An aspartate on a strand of the target, lying between acidic loop residues and a leucine-rich helix, was the most distinctive residue of the site. The target was a polymerase nucleotidyl transferase domain-containing protein from Spirochaetota, possibly represented here by a single domain, and the binder was a nanobody. All structures and effects on binding described here were computed by a predictive model, and none was measured in the laboratory.

Target sequence: MDAFEKIRYNGIKIDKETITVIARKYGIKELSVFGSSIRDDFNENSDIDFLVVFDSSKEISLFDLLEIEQYFEDKLGRRVDLVEADGLVNPIRKKEILNTKMVLYVA

Starting nanobody: EVQLVESGGGLVQAGGSLRLFCAASGFTLGPYKTAWLRQAPGKRREWVALINRHEYILYADSVKDRFTISRDNAKNTVSLQMNSLKPEDTAIYFCARKQRPKTWLWGQGTQVTVSS

This is the structural model for those sequences.
Amino acid sequence: MDAFEKIRYNGIKIDKETITVIARKYGIKELSVFGSSIRDDFNENSDIDFLVVFDSSKEISLFDLLEIEQYFEDKLGRRVDLVEADGLVNPIRKKEILNTKMVLYVA
Amino acid sequence: EVQLVESGGGLVQAGGSLRLFCAASGFTLGPYKTAWLRQAPGKRREWVALINRHEYILYADSVKDRFTISRDNAKNTVSLQMNSLKPEDTAIYFCARKQRPKTWLWGQGTQVTVSS
């Protein structure tokens, strides 16, 4: 089951074309889902969690990150948390996220 | 009632330090994205620092390496440690929590004044 099929099972509907628009604008190299979005405990109160890797040549500001989150919230109608691995301070949580993520998009 | 209350503001000399606190009531902070913003006189409100429920942290370039955001889930607070303060840091500082897509719940703000 690919990542799109997995999140669709939880009622999360997004297509690759929607991701490609924002990915080209901000230089997203990889986008993955993690957390409850890909688990059976996903519910109406759950946020959608994305792990993002940006092109190393891009400098992404706090404002840019918030704009990307807003784009996905508009498309999905839910709160979205966007996370870079390098911004995670807890190494145990970072390892868990990296080991359990499901890739949606690769540039 | 869901509220955010900022405290810890005041007058401080350039090069000094100050710690701001944001206390939440009516909800638990841990599950929410929380941010600090500031607004200087005659300027637009700007983002300063952000922490989300995964402990992902991001800073504005202008405060990076001088300010530290942290969350204390036991006390239900978010704080902003501000070191090496400059007159340019003079502003009203606001705490904000993500409320719904595209919306934020704001506190009333606390004044920070940095004298030269």

Residues were numbered sequentially along each chain, without an antibody scheme. At the start, the binder's framework residues Trp47 and Leu50 covered target Leu62 and Leu66, while Lys33 in CDR1 paired with target Glu69 and Asp81, the strand aspartate. CDR2 spanned acidic and hydrophobic surfaces, and CDR3 lay near target Glu73 and Arg79. Each mutant was made from the best design so far, termed the parent, and compared with it.

The first mutant changed proline 101 to histidine in CDR3, where the proline had rested against target Glu73, Arg78 and Arg79. The mutation was predicted to be neutral and was not kept. His101 found no stable partner, suggesting that the proline's contacts contributed little.

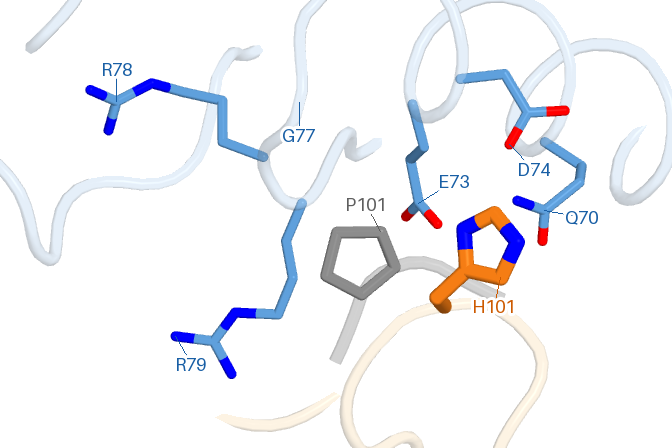
Proline 101 to histidine, with the old side chain in gray, the new in orange and target residues, including Glu73, Arg78 and Arg79, in blue. Only one of the repeated predictions is pictured each time, with dashes for its possible hydrogen bonds; only those that persist from model to model count as bonds in the text.

Mutating proline 101 to tryptophan placed a larger ring at the same patch. Predicted affinity held about level, and the parent stayed. Trp101 touched only target Gly77, so its bulk apparently brought no net gain.

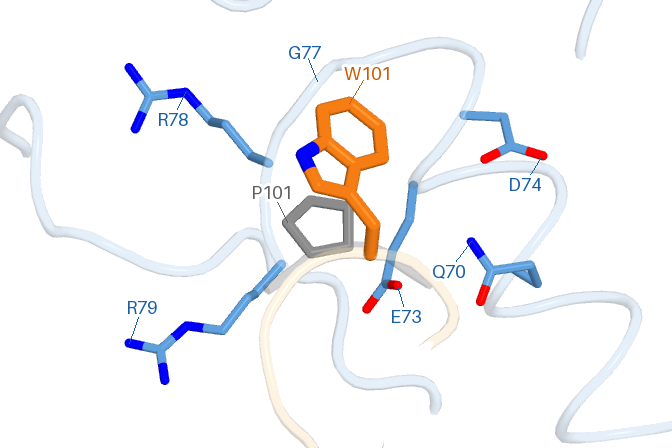
Proline 101 to tryptophan near target Glu73, Gly77 and Arg79.

In CDR2, leucine 58 to isoleucine reshaped a side chain that lay against target Leu62 and Leu65. This was predicted to boost binding, and the mutant became the parent. Ile58 kept the same partners, binder Ile57 gained contact with target Val89, and binder Asp61 no longer sat near the like-charged target Glu59. Branching closer to the backbone may have seated this strand more favorably.

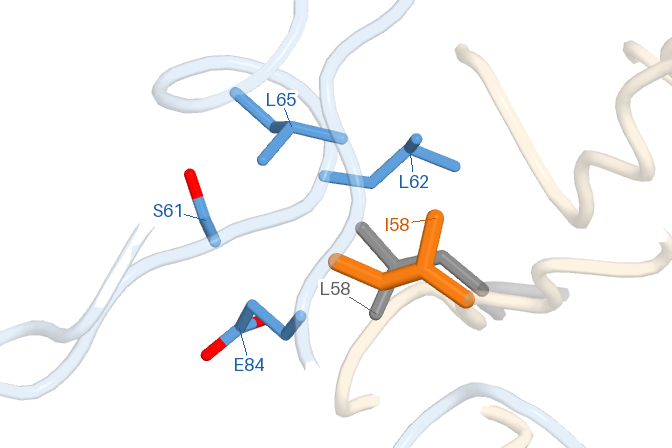
Leucine 58 to isoleucine beside target Leu62 and Leu65.

The next mutant combined tyrosine 32 to leucine in CDR1, arginine 53 to histidine in CDR2 and lysine 98 to glutamine in CDR3. Tyr32 had grazed target Arg79, and Lys98 had paired with target Glu73. Arg53 had formed salt bridges with target Asp47, Asp49 and Asp81, and a backbone hydrogen bond to target Arg93. The mutant scored below the parent and was dropped. Leu32 still grazed Arg79, and Gln98 hydrogen-bonded to Glu73 and touched Arg79, but His53 scarcely reached Asp81. Lost charge pairing was a plausible cause, although no single mutation could be blamed.

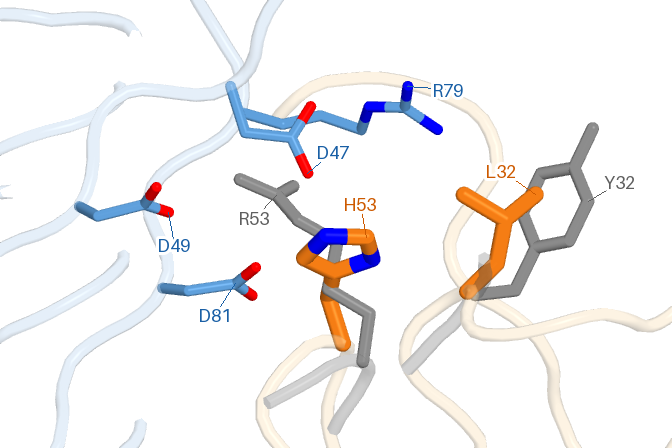
Arginine 53 to histidine and tyrosine 32 to leucine, with target Asp47, Asp49, Arg79 and Asp81.

Lysine 98 to proline, made alone, removed that residue's salt bridge to target Glu73. Predicted affinity rose, and the mutation was carried forward. Pro98 and binder Lys33 now met target Leu66, while binder Trp47 exchanged that leucine for target Ser61. The rigid, nonpolar ring probably suited the hydrophobic helix and may have restrained the base of CDR3.

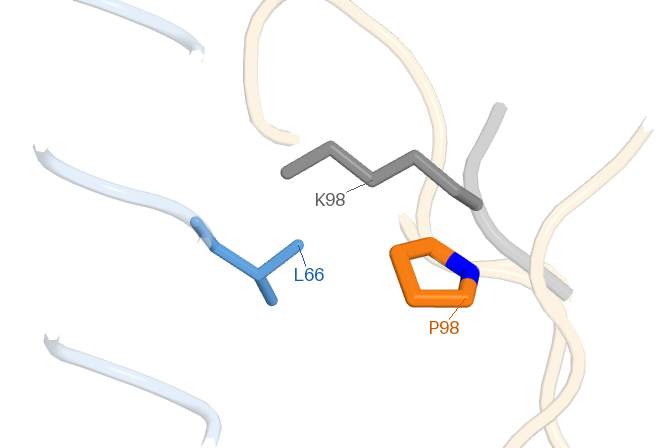
Lysine 98 to proline at target Leu66, with the old binder superimposed on the new pose.

Tyrosine 56 to isoleucine, isoleucine 57 to leucine and isoleucine 58 to valine were then made together in CDR2. Tyr56 had nestled among target Leu65, Val83, Glu84 and Gly87, hydrogen-bonding to Glu84. Ile57 had touched target Val89 and shared a backbone hydrogen bond with Gly87, and Ile58 had contacted target Leu62 and Leu65. The combination was predicted to be severely deleterious and was discarded. No reliable pose emerged, so the cause, perhaps a loss of close fit along the strand, could not be assigned to one residue.

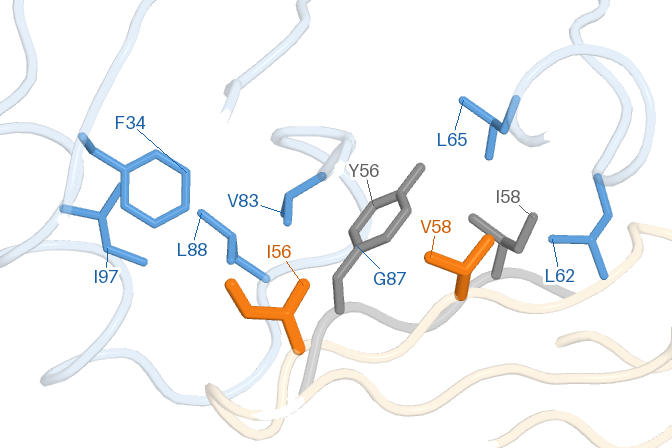
Tyrosine 56 to isoleucine and isoleucine 58 to valine near target Leu62, Leu65, Val83 and Gly87.

Arginine 53 to lysine altered the basic group facing target Asp47, Asp49 and Asp81. The mutant scored about level with the parent, which was retained. Lys53 bridged to Asp47 and Asp81 but not Asp49, implying that a positive charge mattered more than arginine's broader reach.

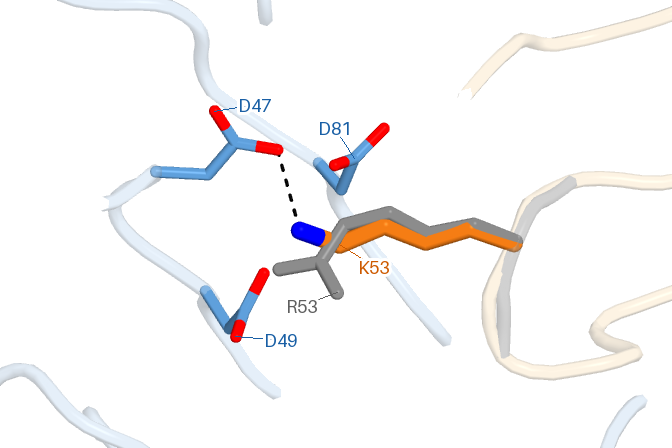
Arginine 53 to lysine facing target Asp47, Asp49 and Asp81.

Glutamine 99 to glutamate added a charge at a CDR3 position with no lasting target contact. It was expected to leave affinity essentially unchanged and was not adopted. Glu99 formed a salt bridge with target Arg79, but binder Lys33 and Arg100 lost packing against target Glu69 and Glu73, respectively, which may have offset the gain.

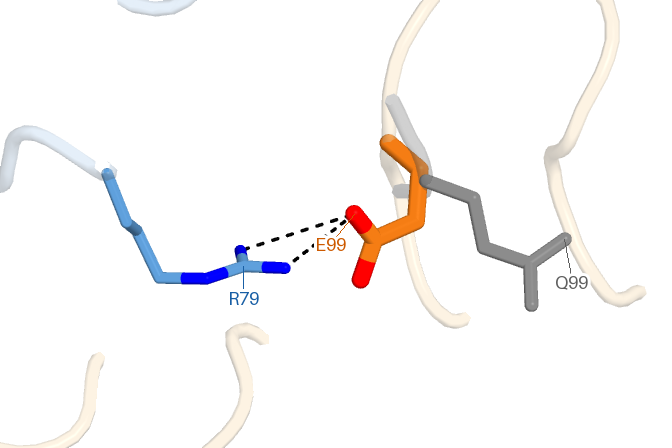
Glutamine 99 to glutamate beside target Arg79.

In CDR1, threonine 28 to proline affected another residue without a steady partner. The prediction was neutral, leaving the parent in place. Pro28 also stayed clear of the target, which probably explained the tolerance.

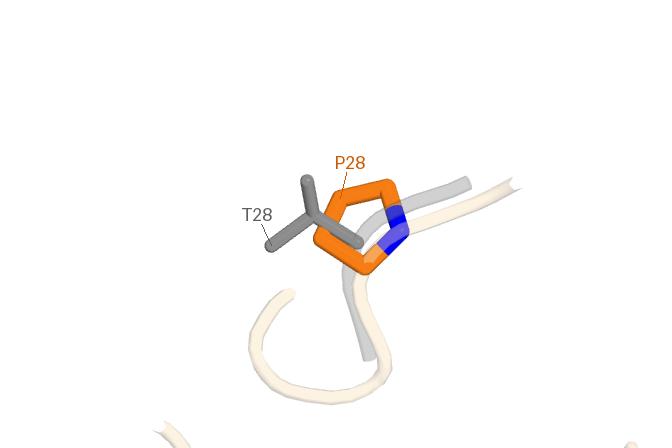
Threonine 28 to proline, with no target residue near enough to draw.

Leucine 50 to arginine replaced a framework side chain that had leaned on target Leu62. Predicted affinity fell sharply, and the mutant was rejected. The complex could not be modelled with confidence, but burying a charge against a leucine would likely cost hydration without supplying a counter-charge.

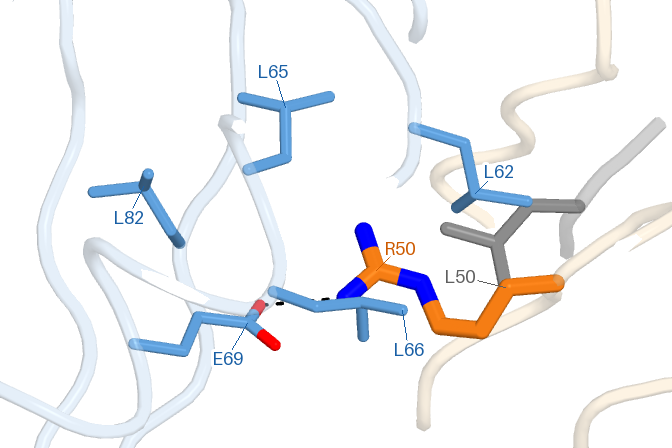
Leucine 50 to arginine among target Leu62, Leu65, Leu66 and Glu69.

Arginine 53 to asparagine put a short, neutral amide in place of the side chain paired with the target's aspartate cluster. This was expected to reduce affinity greatly, so the parent stood. No dependable pose was found. Together with the tolerance of lysine, the result pointed to a need for a long, positively charged residue here.

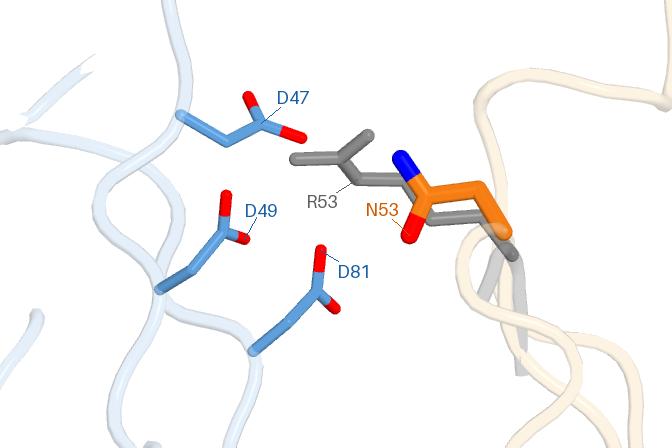
Arginine 53 to asparagine opposite target Asp47, Asp49 and Asp81.

Glutamate 55 to histidine changed a CDR2 residue that had only brushed the target from Gly87 to Asn90. The mutant scored far below the parent and was set aside. His55 still brushed Gly87 to Val89, while binder Lys33 lost packing against target Leu66 and Glu69. These modest shifts did not explain so large an effect.

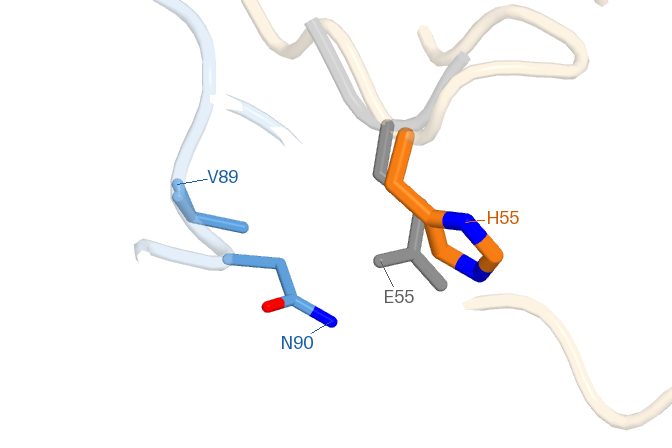
Glutamate 55 to histidine near target Val89 and Asn90.

Arginine 100 to alanine truncated a CDR3 side chain that had lain against target Glu73 and formed a salt bridge with it. The mutation was predicted to diminish binding and was not retained. Ala100 made no persistent contact, and binder Trp47 shifted from target Ser61 back to Leu66. Losing the salt bridge with no new CDR3 contact in return may have accounted for the decline.

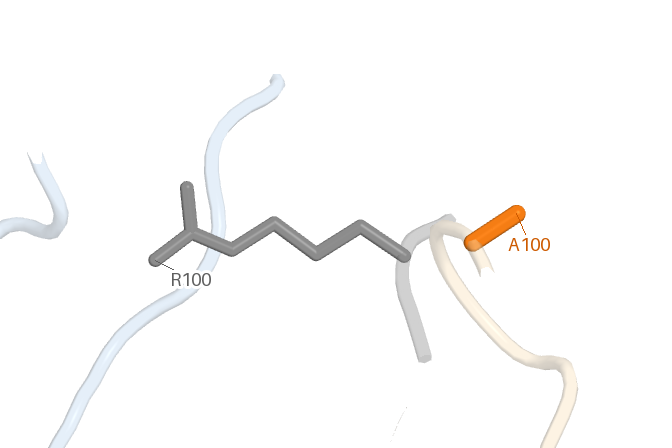
Arginine 100 to alanine, with the old binder overlaid on the new pose and no target residue close enough to show.

Another mutant joined arginine 53 to lysine with two CDR3 mutations, arginine 100 to serine and threonine 103 to serine. Arg53 had engaged the target's aspartates and Arg100 its Glu73, whereas Thr103 had lacked a steady contact. The set was expected to enhance affinity, and this mutant became the parent. Lys53 paired with target Asp47 and Asp81, Ser100 lightly touched target Leu66 and Gln70, and Ser103 remained free. Binder Pro101 now settled against target Leu66, Glu67 and Gln70. This repacking of CDR3 on the helix may have outweighed the lost salt bridge, but no individual mutation could be credited, and Lys53 alone had been neutral.

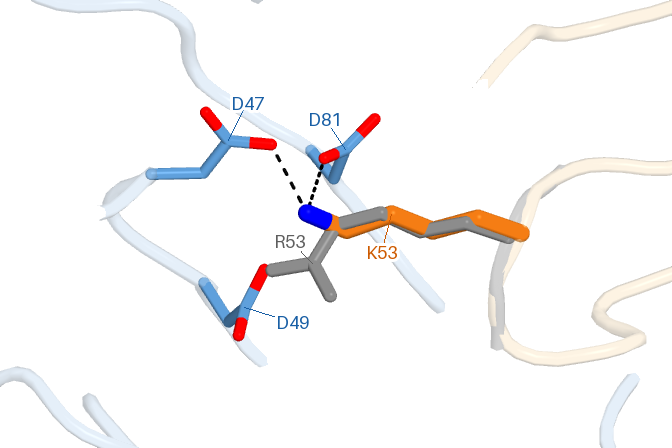
Arginine 53 to lysine in the combined mutant, with target Asp47, Asp49 and Asp81.

Tyrosine 56 to tryptophan enlarged the ring that sat among target Leu65, Val83, Glu84 and Gly87 and hydrogen-bonded to Glu84. Predicted affinity fell steeply, and the parent was kept. Trp56 retained those neighbors and added target Leu82, but its hydrogen bond went to the Glu84 backbone. Extra surface apparently could not replace the shape and hydroxyl of tyrosine.

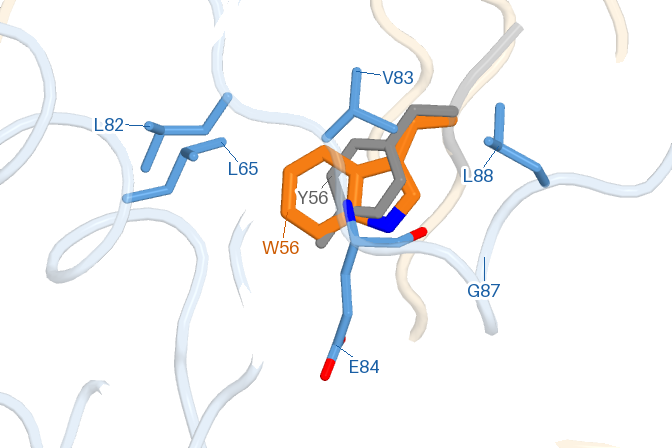
Tyrosine 56 to tryptophan among target Leu65, Leu82, Val83, Glu84 and Gly87.

Tyrosine 56 to arginine offered the same pocket a flexible, charged side chain. It was predicted to be strongly deleterious and was discarded. The binder could not be placed reliably, possibly because arginine suited the nonpolar walls poorly despite the nearby target Glu84.

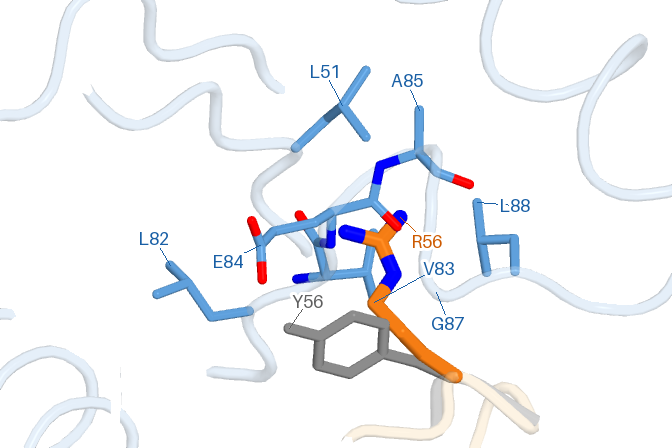
Tyrosine 56 to arginine, superimposed on the parent's pose, near target Val83, Glu84 and Gly87.

Tyrosine 56 to histidine substituted a smaller, more polar ring in that pocket. This mutant scored far below the parent and was not kept. It gave no trustworthy pose; histidine was perhaps too short both to fill the pocket and to reach target Glu84.

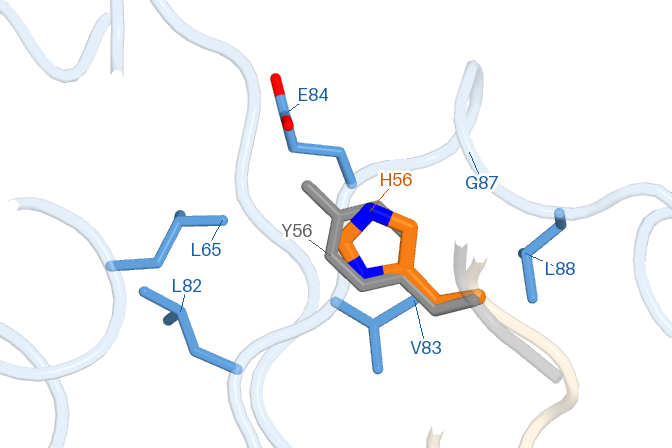
Tyrosine 56 to histidine beside target Leu65, Val83 and Glu84.

Glutamine 99 to glutamate was also made in the newer parent, where the glutamine just grazed target Arg79. Predicted affinity hardly moved, and the parent remained. Glu99 formed no stable contact this time, consistent with a peripheral role.

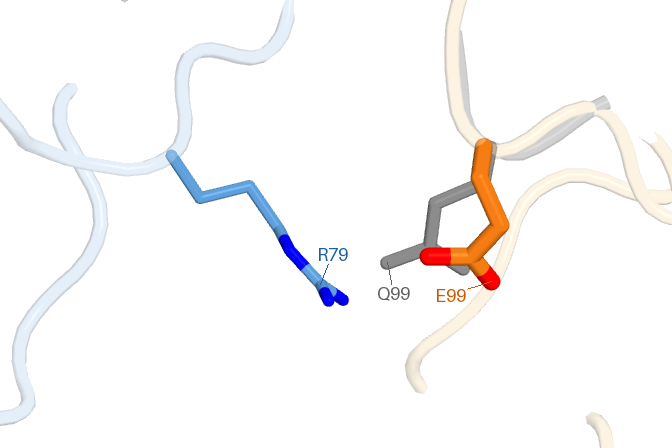
Glutamine 99 to glutamate in the newer parent, with target Arg79.

The best design overall thus carried Lys53, Ile58, Pro98, Ser100 and Ser103. It scored far above the starting nanobody, and its interface was modelled with confidence.

Final nanobody: EVQLVESGGGLVQAGGSLRLFCAASGFTLGPYKTAWLRQAPGKRREWVALINKHEYIIYADSVKDRFTISRDNAKNTVSLQMNSLKPEDTAIYFCARPQSPKSWLWGQGTQVTVSS

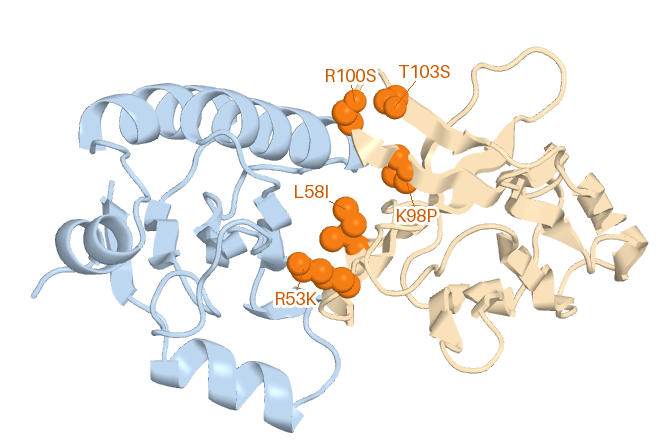
The whole final complex, with the target in pale blue, the binder in pale orange and side chains differing from the start as orange spheres.

Taken together, the predictions favored a binder that met this target's acids with positive charge and its helix with nonpolar surface. Binder Lys33 paired with target Glu69 and Asp81, and position 53 needed lysine or arginine for the aspartate cluster. Binder Trp47, Leu50, Ile58, Pro98, Pro101 and Trp104 covered the helix around target Leu62, Phe63 and Leu66, with isoleucine preferred to leucine at 58 and proline to lysine at 98. In CDR2, His54 lay against target Phe34, Asp49 and Val83, Ile57 bonded through its backbone to target Gly87, and no tested replacement matched Tyr56.

The predictions argued against arginine at binder position 50, a neutral residue at 53, histidine in place of Glu55, and removal of Arg100 without compensating CDR3 contacts. Positions 28 and 99 tolerated the mutations tried, as did 101 before it moved onto the helix. An added contact or salt bridge did not by itself raise predicted affinity, which appeared to depend on close nonpolar fit with the central charge pairs and Tyr56 preserved.